# Mutating a minibinder against an SRPBCC domain-containing protein

Target, an SRPBCC domain-containing protein from Gammaproteobacteria: MSKDQLTFFQDGKAVPGKSVKFQLRRSFAAGLESVFDAWLIPFKAGDWMFGPKDSMQKVITLENQPLPGGKFHFEVSRNGQKMNLTGEYLEIRRPEKLVCKIGADSDLAELITLTMELNEEQGKTRMKLAFELDSSLAADVDSLRAEWTERCKALSELVERSKKQSSLFK

Starting binder, 67 residues: GTDEEVFFMYEDDDETNTITFTAQYYRQTGDKVLLLEISVVVPGDFDEIDDLFDALYDEIMELAEQN

Backbone model:
Amino acid sequence: MSKDQLTFFQDGKAVPGKSVKFQLRRSFAAGLESVFDAWLIPFKAGDWMFGPKDSMQKVITLENQPLPGGKFHFEVSRNGQKMNLTGEYLEIRRPEKLVCKIGADSDLAELITLTMELNEEQGKTRMKLAFELDSSLAADVDSLRAEWTERCKALSELVERSKKQSSLFK
Amino acid sequence: GTDEEVFFMYEDDDETNTITFTAQYYRQTGDKVLLLEISVVVPGDFDEIDDLFDALYDEIMELAEQN
């Protein structure tokens, strides 16, 4: 007798393990295309996707094929520790939508789907990040949220720095 | 500066055939931190998920403005 009886008991649909979904929403004092392009321009993505820098970062790899089915691989070193982010684009609709598989390695990336959407709202850019995780990652939601919160802080620093730069002064 | 973020999640409960939607708001201005949470329970066949997240966003942002 297995625990599968609960699944069989429901409505005749078998759902062995629920997918886990969560979202983050943030606003940026920056233009919509500036925020979008920070996701796809390799030296910008490599700058923010590993979170705020407490130390020197050395870029090892910034490979990026920004088209549906294209892959990306970002690798940096901080304090002698290599950090990786890899994935595959599923949909790119500039300047408002990006869908990708993404993770620290290829196995994790297959378990995580990210949908990023941008809207302009009251002179700011609102970003929605929607995550869909394989059920095997259900216990990792809090750590993934914390990682993406730090990444988004770095993204804010990157894109809002250019707003402080007036066209007349530097 | 001010750092601000809203987190959303939802969880199914197959025993009650319901979905619980949760929104959590975070704001830090200098040393001050504001944390808020609201939740709503809907039927398990509810299908207007994005509209509900948008409604929760509006509600929690309005609540945050009071603080």
């Amino acid at each position: 007798m297995s625990k599968d009886q609960l699944t069989f008991f429901q409505d005749g649909k078998a759902v062995p393990g629920k997918s886990v979904k969560f979202q983050l929403r943030r606003s940026f004092a920056a233009g919509l295309e500036s925020v979008f392009d920070a996701w796809l321009i390799p030296f910008k993505a490599g700058d923010w996707m590993f979170g705020p820098k407490d130390s020197m970062q050395k870029v090892i790899t910034l490979e990026n094929q920004p088209l549906p089915g294209g892959k990306f691989h970002f690798e940096v070193s901080r304090n002698g520790q290599k950090m990786n982010l890899t994935g595959e684009y599923l949909e790119i609709r500039r300047p408002e939508k990006l869908v990708c598989k993404i993770g620290a390695d290829s196995d994790l990336a297959e378990l995580i789907t990210l949908t990023m959407e941008l809207n302009e709202e009251q002179g700011k850019t609102r970003m929605k990040l929607a995550f869909e995780l394989d059920s095997s990652l259900a216990a990792d939601v809090d750590s993934l949220r914390a990682e993406w919160t730090e990444r988004c802080k770095a993204l804010s620093e990157l894109v809002e720095r250019s707003k402080k730069q007036s066209s007349l002064f530097k | 500066g001010t750092d601000e973020e809203v987190f959303f999640m939802y969880e199914d409960d197959d025993e009650t055939n319901t979905i619980t939607f949760t929104a959590q708001y975070y704001r830090q201005t200098g040393d001050k931190v504001l944390l808020l949470e609201i939740s709503v329970v809907v039927p398990g066949d509810f299908d207007e998920i994005d509209d509900l997240f948008d409604a929760l966003y509006d509600e929690i942002m309005e609540l945050a403005e009071q603080n």

The binder's first strand pairs with the target's strand at Gln23 and Arg25, while the binder's helix lies against target Gln23, Arg25 and Arg126. Target helix residues Arg145, Thr149 and Lys153 border the site.

All structures and outcomes here are computed; none is measured. Each mutant is compared with the template, the best design so far.

## 1. E5F

What happens when a ring replaces binder Glu5?

Prediction: The modelled interface deteriorates. Glu5 forms a salt bridge with target Arg26 and a hydrogen bond with target Thr149. Phenylalanine can make neither, which may be why the mutant cannot be placed reliably.

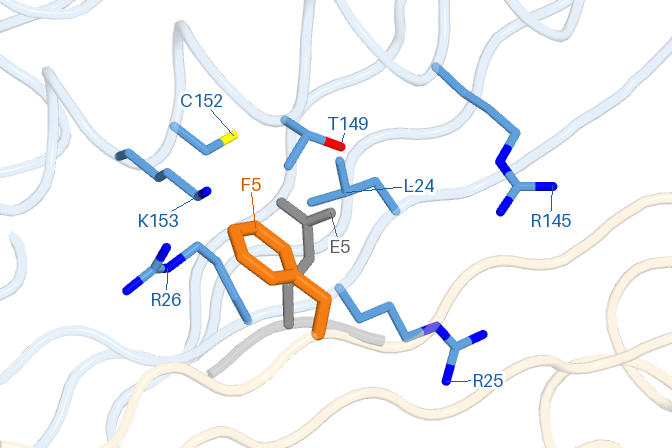
E5F near target Leu24, Arg26 and Thr149, with the old side chain gray, the new one orange and target residues blue. Throughout, dashed lines are the polar contacts of just the one model drawn; some don't hold up in repeat predictions, and the text doesn't count them.

## 2. F7L

How does leucine compare with binder Phe7?

Prediction: Predicted affinity is lower, and the binding geometry becomes uncertain. Phe7 rests against target Phe22, Leu24 and Arg145, a surface that probably suits a broad, flat ring better than a branched chain.

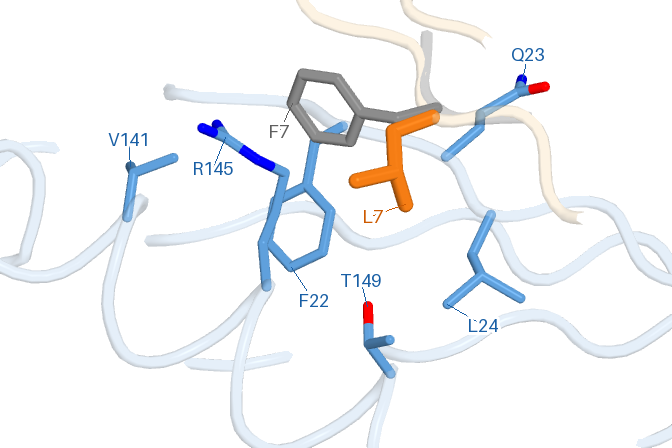
F7L beside target Phe22, Leu24 and Arg145.

## 3. V6L and D13E

What follows from lengthening two side chains on the binder's first strand?

Prediction: The modelled interface deteriorates sharply, leaving no dependable pose. Val6 pairs backbone to backbone with target Arg25, whereas Asp13 has no lasting contact. Leucine favors strands less than valine and might loosen the pairing, but neither mutation is tested alone.

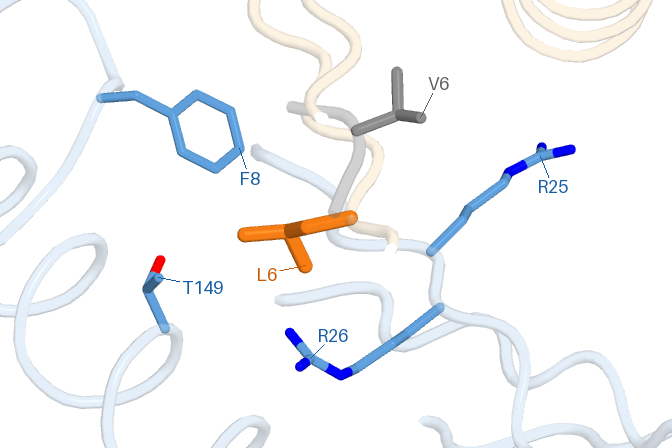
V6L near target Arg25 and Arg26.

## 4. F8Y and D54H

What if binder Phe8 gains a hydroxyl while Asp54 becomes histidine?

Prediction: Predicted affinity is much lower, and the docking is unresolved. Phe8 lies against target Gln23 and Arg25, and Asp54 forms a salt bridge with that same arginine. Removing the acid, adding the hydroxyl, or both could be responsible.

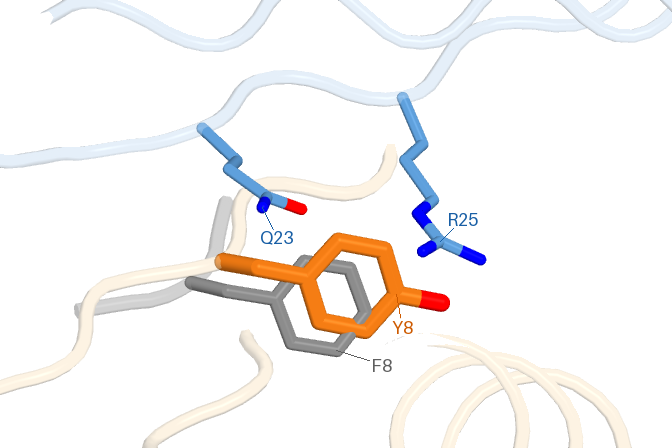
F8Y beside target Gln23 and Arg25.

## 5. E5R

What does reversing the charge at binder position 5 do?

Prediction: The modelled interface deteriorates greatly, with no trustworthy placement. Arginine would face target Arg26, the glutamate's former partner, and probably repel it. Together with E5F, this suggests that the position needs an acid.

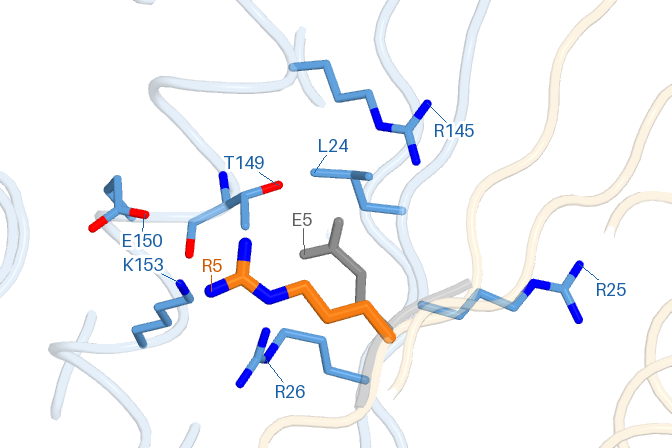
E5R, overlaid on the earlier design's pose, near target Arg26, Arg145 and Lys153.

## 6. Y57R

How does arginine fare in place of Tyr57 on the binder's helix?

Prediction: Far lower affinity is predicted, and no clear binding mode emerges. Tyr57 lies against target Arg25 and Arg126. An aromatic face can accommodate those cations, whereas another arginine is likely to be repelled.

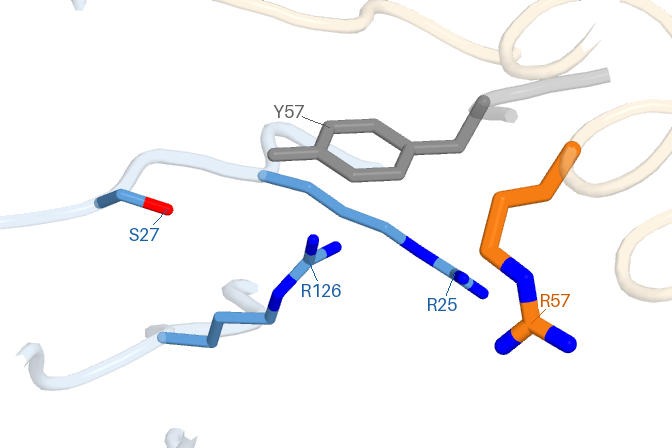
Y57R near target Arg25 and Arg126.

## 7. I49V

What comes of trimming one carbon from binder Ile49?

Prediction: The modelled interface improves, and this mutant becomes the template. Neither isoleucine nor valine keeps steady contact with the target, so the effect is presumably indirect. The binder shifts, and its Asp12 gains a salt bridge with target Lys18.

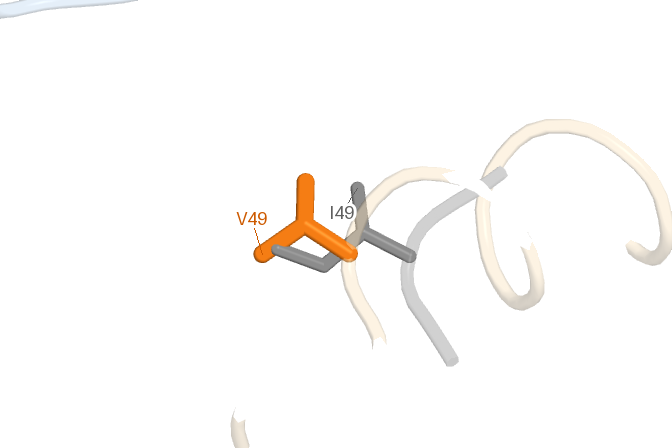
I49V, with no target residue close enough to draw.

## 8. M9Y and L35S

What is the effect of tyrosine at binder position 9 with serine at 35?

Prediction: Predicted affinity is higher, so both mutations join the template. Tyr9, like methionine, only grazes target Lys21 and Phe22, and position 35 stays off the interface. In the shifted pose, binder Glu5 gains a salt bridge with target Arg145 but packs less against target Arg26, and the bridge from binder Asp12 to target Lys18 disappears. Neither mutation can be credited individually.

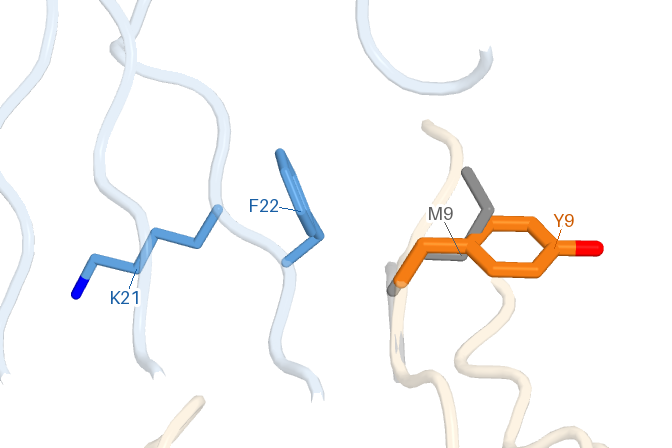
M9Y beside target Lys21 and Phe22.

## 9. D54Q and Y57W

How does the binder's helix respond to an amide at 54 and a larger ring at 57?

Prediction: The modelled interface deteriorates markedly. Trp57 still lies against target Arg25 and Arg126, but Gln54 merely brushes them, and the salt bridge to Arg25 is gone. As with D54H, the missing acid is a plausible cause, though the accompanying mutation may contribute.

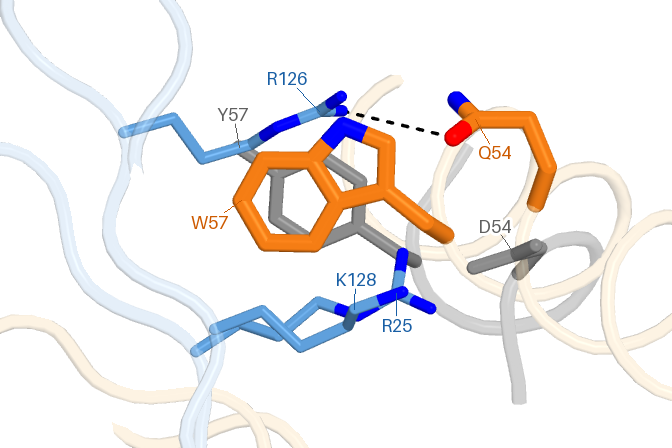
D54Q and Y57W near target Arg25, Arg126 and Lys128.

## 10. F8L

What happens when leucine replaces binder Phe8?

Prediction: Higher affinity is predicted, and the template takes on F8L. Leu8 keeps the backbone hydrogen bond to target Gln23 and the packing against target Gln23 and Arg25. The smaller side chain may let the helix resettle: binder Phe53 now reaches target Phe22, although binder Tyr57 loses its packing against target Arg126.

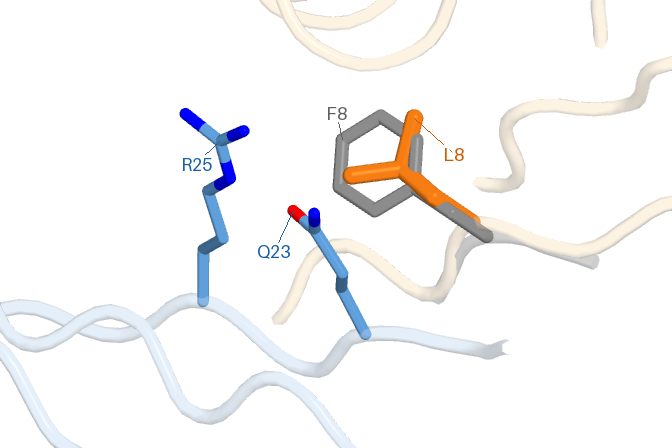
F8L beside target Gln23 and Arg25, with the old binder overlaid on the new pose.

## 11. F53K and A55G

What do a lysine and a glycine do in the binder's helix?

Prediction: Predicted affinity is far lower. Phe53 covers target Lys21, Phe22 and Gln23, while Lys53 only skims target Gln23 and Arg25. Binder Tyr10 also loses its hydrogen bond to the target's Lys21 backbone. Position 55 makes no steady contact, but glycine could weaken the helix, so either mutation may matter.

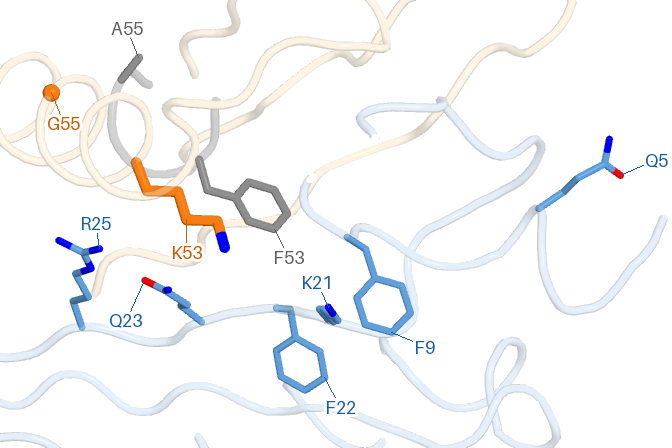
F53K and A55G with target Lys21, Phe22, Gln23 and Arg25.

## 12. D12N and D51G

What if the binder gives up these two aspartates?

Prediction: The modelled interface is essentially unchanged, and the template stays. Asp12 has only a glancing contact with target Pro16, which asparagine lacks, and position 51 engages the target in neither form. These charges appear dispensable.

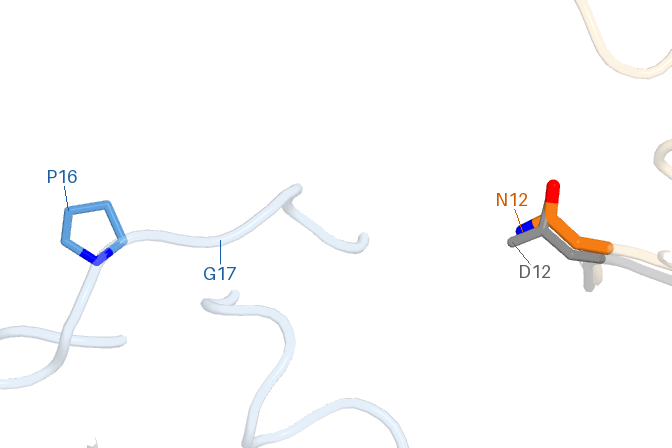
D12N near target Pro16 and Gly17.

## 13. I19L

How does leucine compare with its isomer on the binder's second strand?

Prediction: Predicted affinity holds about level, so the mutation is not kept. Leu19 loses isoleucine's contact with target Pro16, while binder Val49 settles against target Lys21, perhaps compensating.

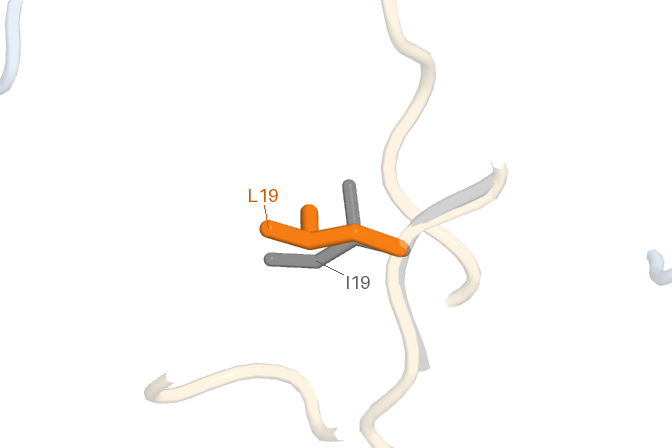
I19L, with the old binder overlaid on the new pose and no target residue close enough to draw.

## 14. F53L

What does leucine do at binder position 53?

Prediction: The modelled interface deteriorates severely. Leu53 gives up the ring's packing on target Lys21, Phe22 and Gln23 and makes only faint contact with target Gln23 and Arg25. Hydrogen bonds from binder Tyr10 to target Lys21 and from binder Tyr57 to target Arg126 vanish, and new contacts elsewhere do not compensate. Hydrophobicity alone seems insufficient here; as the lysine mutant also suggests, the ring's breadth probably matters.

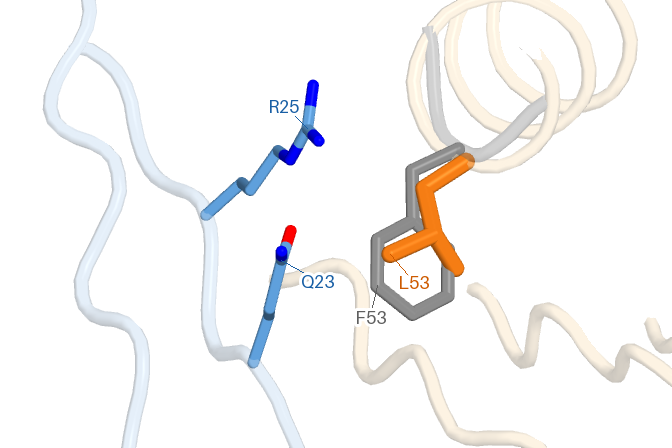
F53L near target Gln23 and Arg25, with the old binder overlaid on the new pose.

## 15. A55Y and E59Y

What comes of adding two tyrosines to the binder's helix?

Prediction: Little changes in predicted affinity, and the template is retained. Neither position holds a contact with the target before or after, so the rings apparently find nothing to grip.

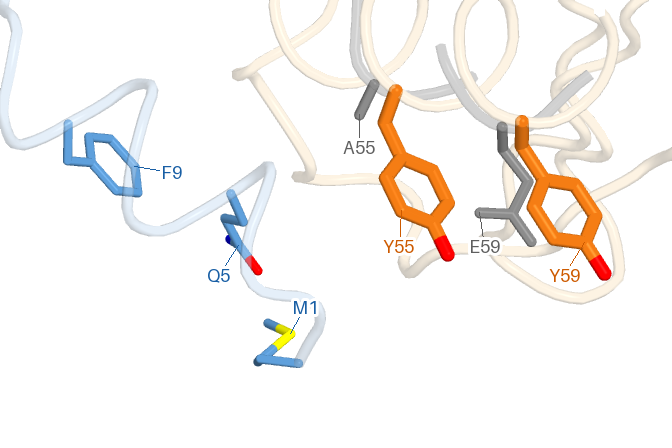
A55Y and E59Y with target Met1, Gln5 and Phe9.

## 16. F7Y

What does a hydroxyl on binder Phe7 do?

Prediction: The modelled interface is about the same, and the template keeps phenylalanine. Tyr7 loses contact with target Val141 but still rests on target Phe22, Leu24 and Arg145. Set beside F7L, this points to the ring as the useful feature.

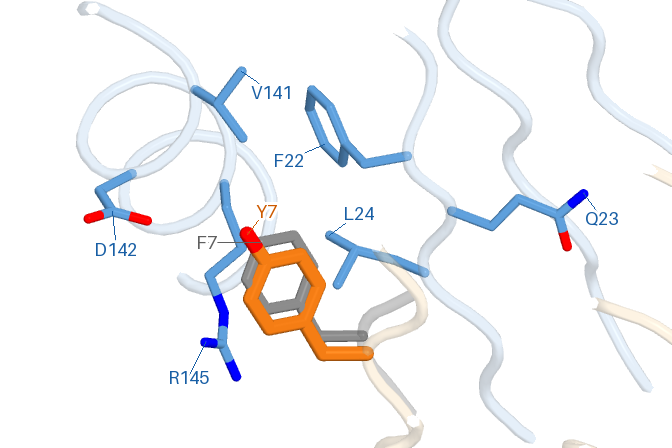
F7Y among target Phe22, Leu24, Val141 and Arg145.

## The final design

The best design is mutant 10, carrying F8L, M9Y, L35S and I49V: GTDEEVFLYYEDDDETNTITFTAQYYRQTGDKVLSLEISVVVPGDFDEVDDLFDALYDEIMELAEQN

Its interface is confidently modelled, and its predicted affinity is far higher than the starting binder's.

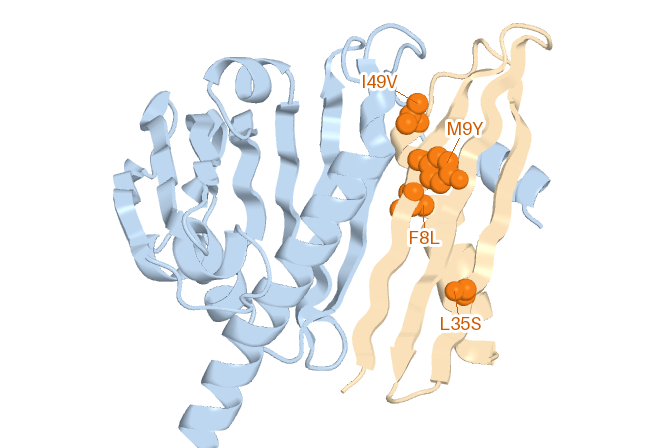
The final complex, with the target pale blue, the binder pale orange and side chains that differ from the start as orange spheres.

## What this target wants

The predictions favor a binder strand paired with the target backbone at Gln23 and Arg25, with acids facing the surrounding positive charges. Binder Glu5 meets target Arg26, Arg145 and Thr149. Binder Asp54 meets target Arg25, though its value is inferred only from double mutants. In the final model, binder Asp3 and Asp50 also pair with target Arg26 and Lys21, respectively.

The models prefer aromatic rings at three binder positions: phenylalanine or tyrosine at 7, phenylalanine at 53, and tyrosine at 57, against the target's arginines. At binder position 8, leucine does better than phenylalanine.

They argue against removing the acid at binder position 5, placing arginine at 5 or 57, and shrinking the ring at 7 or 53 to leucine.